# Fitting an antibody Fv to a PRC-barrel protein

The site on this PRC-barrel domain-containing protein from Archaeoglobi posed a problem of mixed chemistry. Aromatic and aliphatic side chains on its strands and helical surface lay among acidic and basic ones. Covering a greasy patch is generally favorable, but stripping water from a neighboring charge is costly unless the binder supplies a polar partner.

The target sequence was: MEMICKFVVKDGKIIGESIDVFENNLIVKSGSDFIGIPLESVVEVDKERITVKDFDESLAKEVGKKWMVEKSKPVSLEELEKMGL

The starting antibody Fv was: VH: DVQLQESGPSLVKPSQTLSLTCSVTGDSITSDYWSWIRKFPGNRLEYMGYVYYDGDTDYNPSLKSRISITRDTSKNQYYLDLNSVTTEDTATYYCANDYSQYWGQGTLVTVSA VL: DIVLTQSPATLSVTPGNSVSLSCRASQSIYSILHWYQQKSHESPRLLIKAANDLSSGIPSRFSGSGSGTDFTLSINSVETEDFGMYFCQQVKSDPRTFGGGTKLEIK

The two are predicted to dock like this:
């Protein structure tokens, strides 16, 4: 079942849109913010919506930040070599 | 099957308001975000804005002073009003759901004196 | 506004051959890029969501890759029905923006 490009609903309210799955988290775009909701918090997935239960909002923001770093650009071989300096 | 159909005038005079209707079947407009997108001569696409399921809107800043997107949930329709048009607003106008998975056929609107 | 630059503007291909279409963003859009196909006199059709997620009903010869600023749409063994315009769209920042398009035409 597709998990991407669906409305994410919590307590009957749309809280954002699913855009990726990352390290067992559903990445949700909420306005200009990105959060990662644990897949274990997903209660139901239907054709247009994903329903989630309560989750740790502070941790979700941290997961979103990690996702943003990972998806900004791939780590190049040159960057890896510099880190080894 | 979700279907969207644009309707409205094909010719509008400068300084007038361009008004379009999108009729939606196969889904409720209260369950998605519904948008307007236009395609200019020369194949440039511009995302104009959308209306949320709860009636809130988000507009392209370049159009913010001129655009209004509204809805009538009882008719399952949403609307575009674009004020003070110029010939630069000549385009094919599309309605679409969020993620632009379903699009209407598009309607060409010409702005000409 | 985030500018998406598509290249080439026109791509001529013989059916059966494979092609790649490029979309570059002026700043990172993570993986929040969609690909559309628009055939003559038709509305656009969503092909790829979120850089690499094939939309329902789209043939598996279409695929997408990339993240950050550089993205690619690949069509393996182009079929005659694939000719038309291809657009990328970013959904990372408002206003959402489209690329200028690539025309895929028969060689």
């Amino acid at each position: 079942m597709e998990m991407i490009c669906k409305f994410v609903v919590k307590d009957g309210k749309i809280i954002g849109e699913s855009i990726d799955v990352f390290e067992n988290n559903l990445i949700v775009k909420s306005g200009s913010d990105f959060i990662g909701i644990p897949l274990e918090s997903v209660v139901e997935v239907d054709k247009e919506r994903i329903t989630v239960k309560d989750f740790d909002e502070s941790l979700a923001k941290e997961v979103g930040k990690k996702w943003m770093v990972e998806k900004s650009k791939p780590v190049s071989l040159e960057e890896l070599e510099k880190m080894g300096l | 099957d979700v279907q969207l159909q644009e309707s409205g005038p094909s010719l509008v005079k400068p300084s007038q308001t361009l008004s379009l209707t999108c009729s939606v079947t196969g889904d409720s407009i209260t369950s998605d975000y519904w948008s307007w997108i236009r395609k200019f001569p020369g194949n440039r696409l511009e995302y104009m804005g959308y209306v949320y399921y709860d009636g809130d809107t988000d507009y392209n800043p370049s159009l913010k002073s001129r655009i209004s997107i509204t809805r009538d949930t009882s008719k399952n329709q949403y609307y575009l009003d674009l004020n003070s048009v110029t010939t630069e607003d000549t385009a094919t106008y599309y309605c679409a759901n969020d993620y632009s998975q379903y699009w209407g056929q598009g309607t060409l609107v010409t702005v000409s004196a | 506004d985030i500018v998406l630059t598509q290249s080439p503007a026109t791509l001529s291909v013989t059916p059966g051959n494979s092609v790649s279409l490029s979309c570059r963003a002026s700043q990172s859009i993570y993986s929040i890029l969609h690909w559309y196909q628009q055939k003559s006199h038709e509305s656009p059709r969503l092909l790829i969501k979120a850089a690499n997620d094939l939309s329902s009903g789209i043939p598996s010869r279409f695929s997408g890759s990339g993240s950050g600023t550089d993205f690619t749409l690949s069509i393996n063994s182009v079929e005659t029905e694939d000719f038309g315009m291809y657009f990328c769209q970013q959904v990372k920042s408002d206003p959402r923006t489209f690329g200028g398009g690539t025309k895929l035409e028969i060689k």

All structures and outcomes here were computed rather than measured, with differences in binding reflecting how a predictive model rated each interface. Binder residues carry H: or L: for the heavy or light chain, and target residues have no prefix. Numbering runs sequentially along each chain and follows no antibody scheme. Each mutant was made from the parent, meaning the best design up to that point.

1. H:Y53G removed the side chain of a CDR-H2 tyrosine that rested against I14, on a target strand. With this change included, the binder was predicted to fall far short of the parent. The mutant could not be placed reliably on the target. Glycine would leave I14 uncovered and make the loop more flexible, and either effect could have contributed.

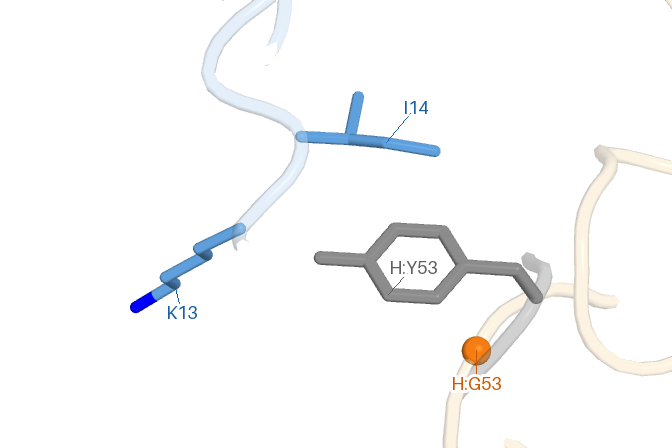
H:Y53G is overlaid on the parent's pose near K13 and I14, with the old side chain gray, the new residue orange and target residues blue. In every panel, a dashed line is a polar contact in that particular model; the text counts only contacts that most of the models share.

2. H:S31R and H:Y33H altered CDR-H1, where the serine grazed F7, E48 and R49 and the tyrosine lay against F7 and E17. It seemed from the prediction that this mutant bound far less strongly than the parent. No dependable complex emerged. Arginine might have been repelled by R49 despite the nearby E48, and histidine might have covered F7 less well, but the two effects could not be separated.

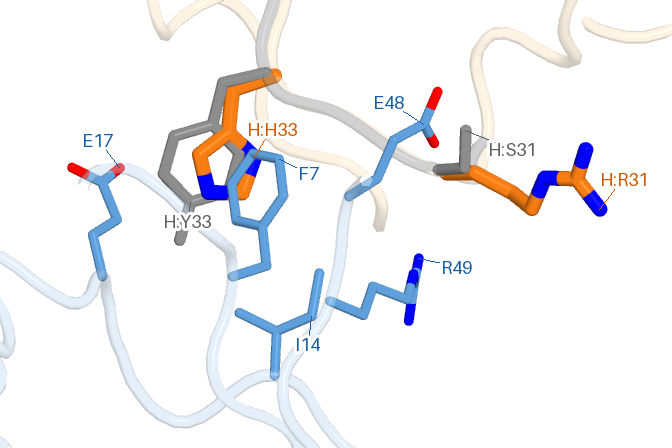
H:Y33H and H:S31R are overlaid on the parent's pose beside F7, I14, E17, E48 and R49.

3. H:Y99L in CDR-H3 was paired with L:K92L in CDR-L3. The tyrosine contacted C5 and E17 and hydrogen-bonded to the latter, while the lysine only brushed K29. In this mutant, predicted recognition of the target was far poorer. Its binding geometry was uncertain. Leucine's side chain cannot donate a hydrogen bond, so depriving E17 of a partner was one plausible cost, although the light-chain change might also have mattered.

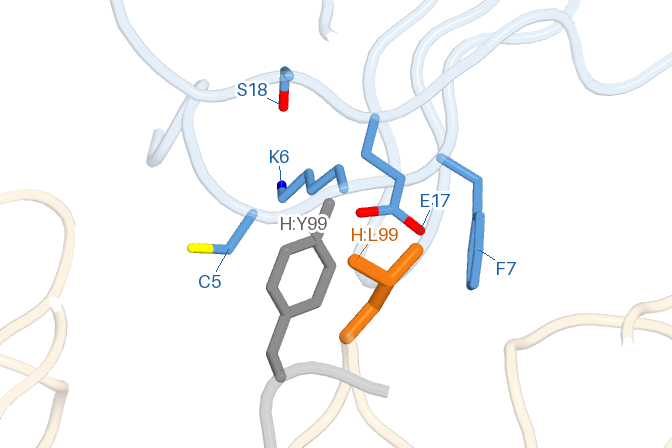
H:Y99L is superimposed on the parent's pose near C5, F7 and E17.

4. L:A50H put a ring in place of a CDR-L2 methyl group that lay just within reach of I4 and I19. The mutant was modelled as a much worse binder of the target than the parent. It had no trustworthy placement, but this was a lone change, and the simplest inference was that the space beside those isoleucines did not suit a larger, more polar side chain.

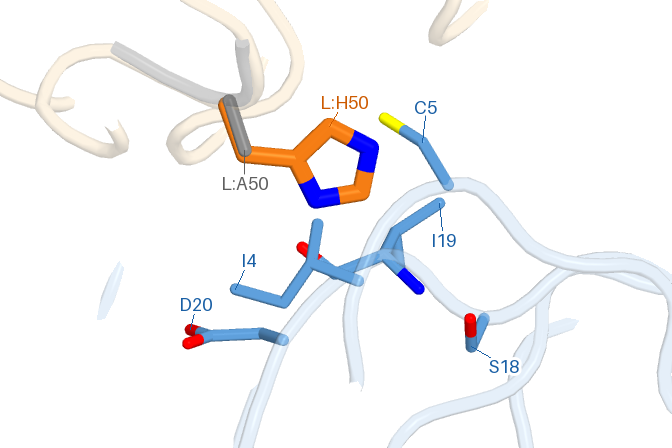
L:A50H is overlaid on the parent's pose among I4, C5, I19 and D20.

5. H:Y33R replaced the ring lying against F7 and E17, and L:S31E replaced a CDR-L1 serine that contacted K71. Predicted binding went down sharply, and the model found no convincing arrangement. On paper, each new charge faced an opposite one. Such pairs need good geometry to repay the loss of water, however, and arginine may also have been a poor substitute for an aromatic ring beside F7.

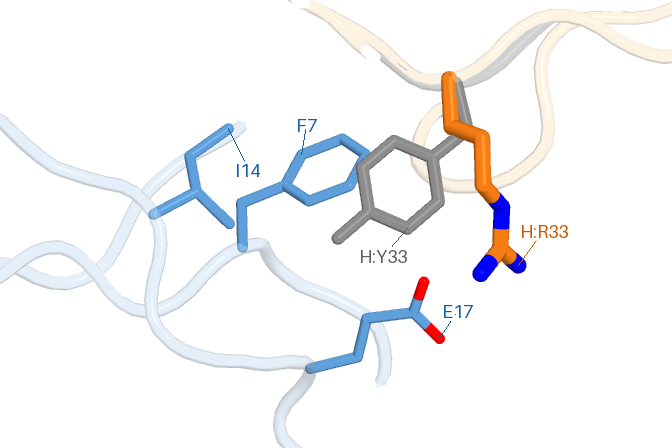
H:Y33R is shown on the parent's pose with F7, I14 and E17.

6. H:D32Y changed a CDR-H1 aspartate that touched F7. Alongside it, L:Y30Q changed a CDR-L1 tyrosine nestled against F34 and the helical residues W67, M68 and K71. As long as both changes were included, the binder was expected to underperform the parent by a wide margin. New contacts could not be assigned. Glutamine probably lacked the broad face needed for that largely hydrophobic patch, though crowding by the added heavy-chain ring was also possible.

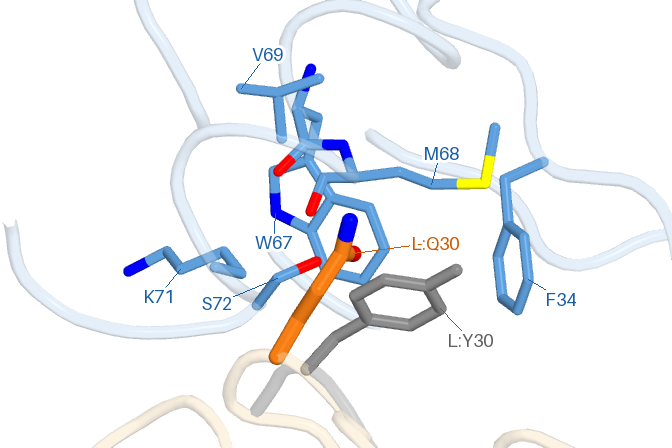
L:Y30Q is overlaid on the parent's pose beside F34, W67, M68 and K71.

7. H:D27N and H:S31F both fell in CDR-H1. The aspartate sat close to the similarly charged E48, and the serine made only glancing contact with F7, E48 and R49. This mutant appeared in the model to bind more strongly than the parent, and both changes were carried forward. H:N27 hydrogen-bonded to E48, while H:F31 settled against F7, E48 and R49. Relief of charge repulsion and fuller packing were both reasonable explanations, and neither was tested alone.

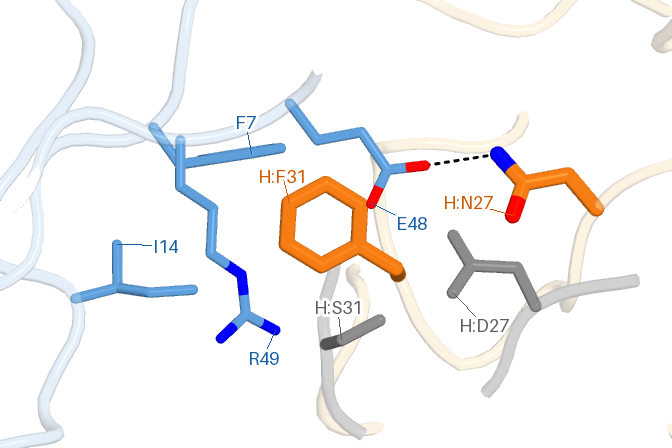
H:S31F and H:D27N are shown with F7, I14, E48 and R49.

8. H:F31W enlarged the new ring beside F7, E48 and R49, while L:Y30F removed the hydroxyl from the tyrosine against F34, W67, M68 and K71. Computed recognition of the target was much poorer in this mutant. No reliable binding mode was found, so the contacts offered no explanation. Keeping both positions aromatic was not enough, perhaps because the indole was too bulky or the hydroxyl mattered.

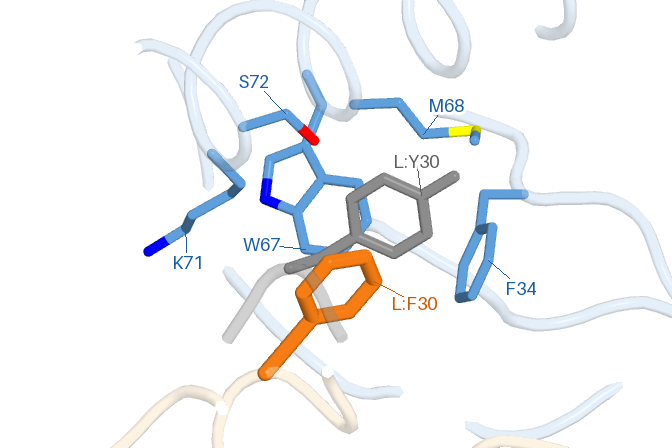
L:Y30F is shown among F34, W67, M68, K71 and S72.

9. H:D32E lengthened an aspartate that by now only skimmed F7, and H:Y53E put an acid in place of the ring on I14. Toward this target, the mutant was predicted to be a far worse binder than the parent. Its position remained unresolved. A carboxylate makes a poor cover for isoleucine, which suggested a cost at H:53 without excluding one at H:32.

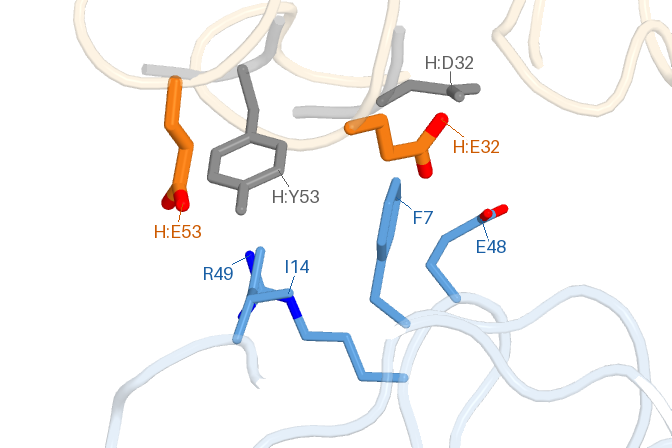
H:D32E and H:Y53E appear with F7, I14, E48 and R49.

10. H:Y53W enlarged the ring on I14, and L:I32L shifted the branch point of a CDR-L1 side chain tucked against K29, F34 and W67. Modelled binding dropped steeply, leaving no credible complex to inspect. Both changes preserved hydrophobic character, so shape probably mattered at one or both positions.

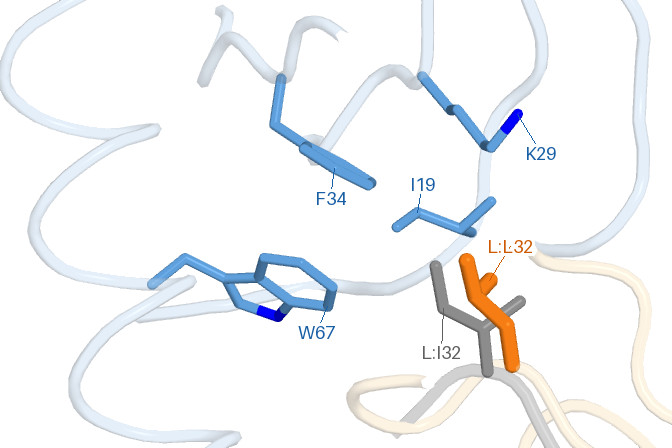
L:I32L is shown beside I19, K29, F34 and W67.

11. L:S31T added a methyl group to a serine that, in this parent, lightly touched D20, W67 and K71. With this change included, the binder was predicted to outbind the parent, and it became the new parent. L:T31 now packed against K71. The gain belonged to this change alone, and likely arose because threonine offered more surface to the lysine's hydrocarbon stem while remaining small and polar.

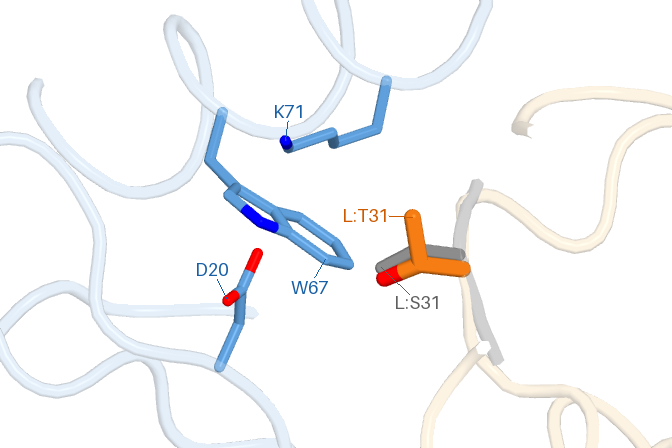
L:S31T is shown with D20, W67 and K71.

12. H:F31D replaced a ring then resting on R49, and H:Y99H replaced the tyrosine that contacted C5, F7 and E17 and hydrogen-bonded to E17. The prediction suggested that this mutant bound much less strongly than the parent. It could not be positioned with confidence. Aspartate might have attracted R49, but it also gave up nonpolar surface and brought negative charge near E48. This pair alone could not show which change was responsible.

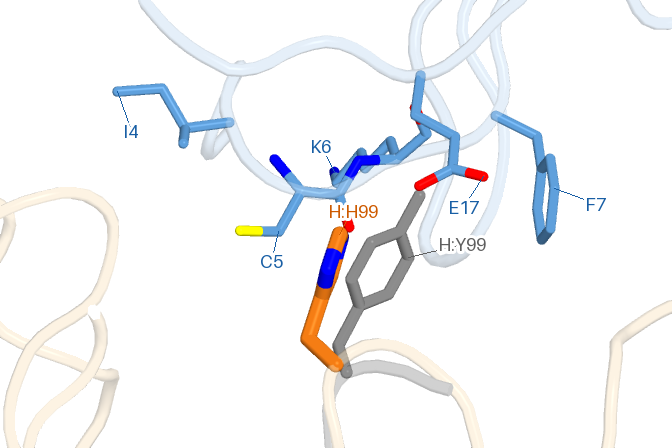
H:Y99H is overlaid on the parent's pose near I4, C5, F7 and E17.

13. H:N27Y, H:Y53L and L:Y30D changed, respectively, the hydrogen-bond partner of E48, the ring on I14, and the ring against F34, W67, M68 and K71. In this mutant, modelled recognition was far poorer, and no well-defined complex formed. Placing a short, charged aspartate against the hydrophobic patch looked especially costly, although either heavy-chain change could have added to the loss.

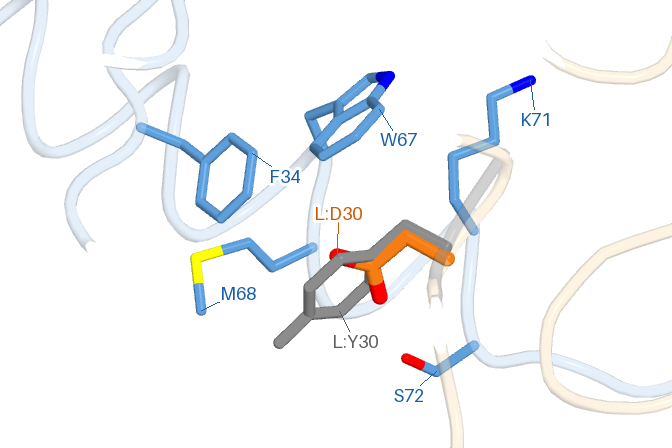
L:Y30D is superimposed on the parent's pose beside F34, W67, M68 and K71.

14. H:N27L and L:S28T changed residues that hydrogen-bonded to E48 and S72, respectively, while L:Y30Q replaced the CDR-L1 ring on F34, W67, M68 and K71. The mutant was computed to be a much worse binder of the target than the parent. Its contacts were too uncertain to read. Every mutant lacking L:Y30 had fared badly, which pointed to that tyrosine, though it had never been changed alone.

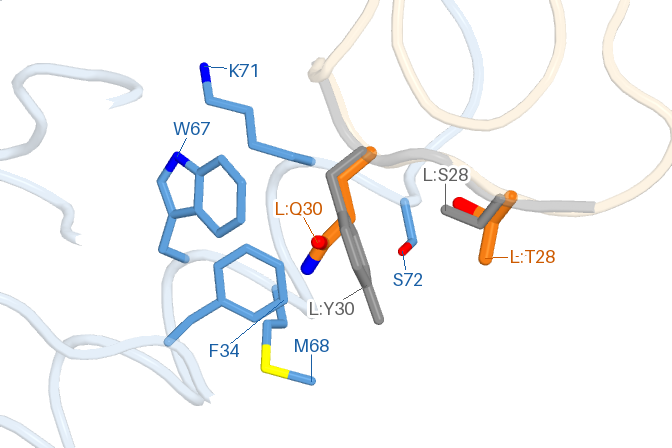
L:Y30Q and L:S28T are overlaid on the parent's pose with F34, W67, M68, K71 and S72.

15. H:Y99H was combined with L:D53Y in CDR-L2 and L:V91T in CDR-L3. The old tyrosine lay against C5, F7 and its hydrogen-bond partner E17, the aspartate contacted I4, and the valine grazed K29. Predicted binding went up greatly, and all three changes were kept. L:Y53 packed against I4 and D20 and hydrogen-bonded to D20 and the backbone of V21. H:H99 retained contact with C5 and F7 and the bond to E17, L:T91 still only grazed K29, and the framework residue L:K49 gained packing against E2. Exchanging an acid for a hydrogen-bonding ring in these acidic surroundings seemed the likeliest benefit, though it was not isolated. Histidine's acceptance here also cast suspicion on H:F31D in mutant 12.

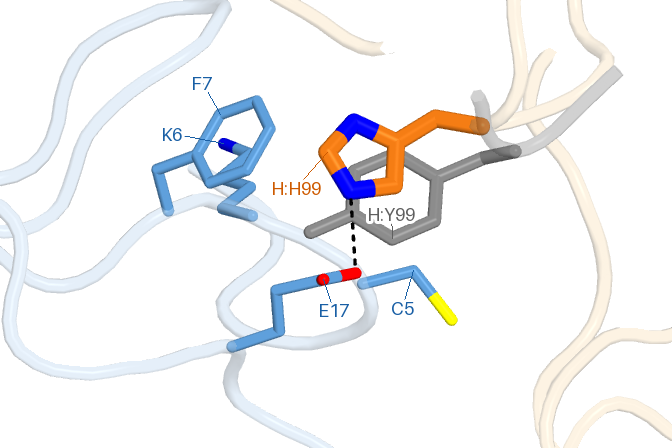
H:Y99H is shown with C5, K6, F7 and E17.

16. H:N27D and H:F31S restored the starting residues in CDR-H1. The asparagine had hydrogen-bonded to E48, and the phenylalanine had covered F7, I14, E48 and R49. With both reversions included, the binder was expected to track the parent closely, and the parent was retained. Neither restored residue kept a persistent target contact, and L:K49 lost a hydrogen bond to the backbone of I4. These losses did not explain the unchanged outcome. Possibly the changes adopted since mutant 7 had made this edge of the interface less important.

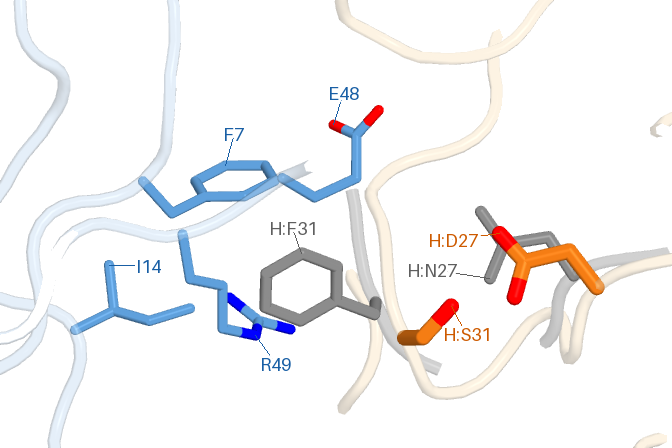
H:F31S and H:N27D are shown beside F7, I14, E48 and R49.

The best design overall was mutant 15, which was predicted to bind far better than the start, with a confidently modelled interface. It carried H:D27N, H:S31F, H:Y99H, L:S31T, L:D53Y and L:V91T.

Its sequence was: VH: DVQLQESGPSLVKPSQTLSLTCSVTGNSITFDYWSWIRKFPGNRLEYMGYVYYDGDTDYNPSLKSRISITRDTSKNQYYLDLNSVTTEDTATYYCANDHSQYWGQGTLVTVSA VL: DIVLTQSPATLSVTPGNSVSLSCRASQSIYTILHWYQQKSHESPRLLIKAANYLSSGIPSRFSGSGSGTDFTLSINSVETEDFGMYFCQQTKSDPRTFGGGTKLEIK

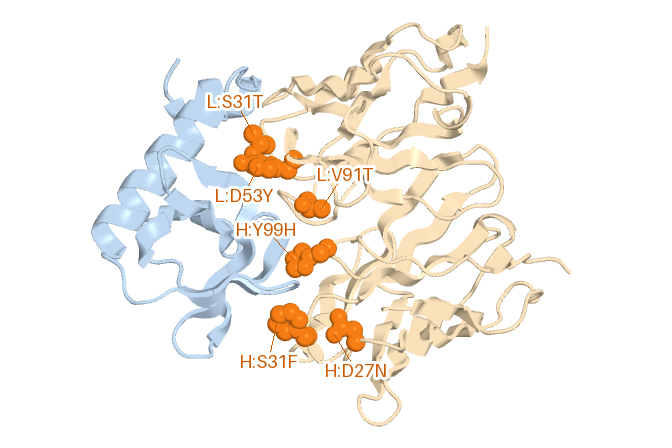
The final complex is shown with the target pale blue, the binder pale orange and the side chains that differ from the start as orange spheres.

Taken together, the predictions favored a binder that covered the target's hydrophobic patches with well-fitted rings and offered hydrogen bonds to the adjacent acids. On the heavy chain, that meant tyrosine at H:53 over I14, tyrosine at H:33 against F7 and E17, and a ring able to donate a hydrogen bond to E17 at H:99, either histidine or tyrosine. Asparagine at H:27 and phenylalanine at H:31 helped as a pair early on but were dispensable in the final setting.

On the light chain, the predictions favored tyrosine at L:30 and isoleucine at L:32 against F34 and W67, threonine at L:31 against K71, a small residue at L:50, and tyrosine at L:53 reaching I4, D20 and V21. The framework took part too, with L:K49 forming a salt bridge to E2 and L:S67 and L:G68 meeting K71.

The predictions disfavored glycine at H:53 and histidine at L:50. With less certainty, because those changes came in groups, they also argued against trading interface rings for charged side chains, removing the donor to E17 at H:99, and assuming that a similar hydrophobic residue would fit equally well.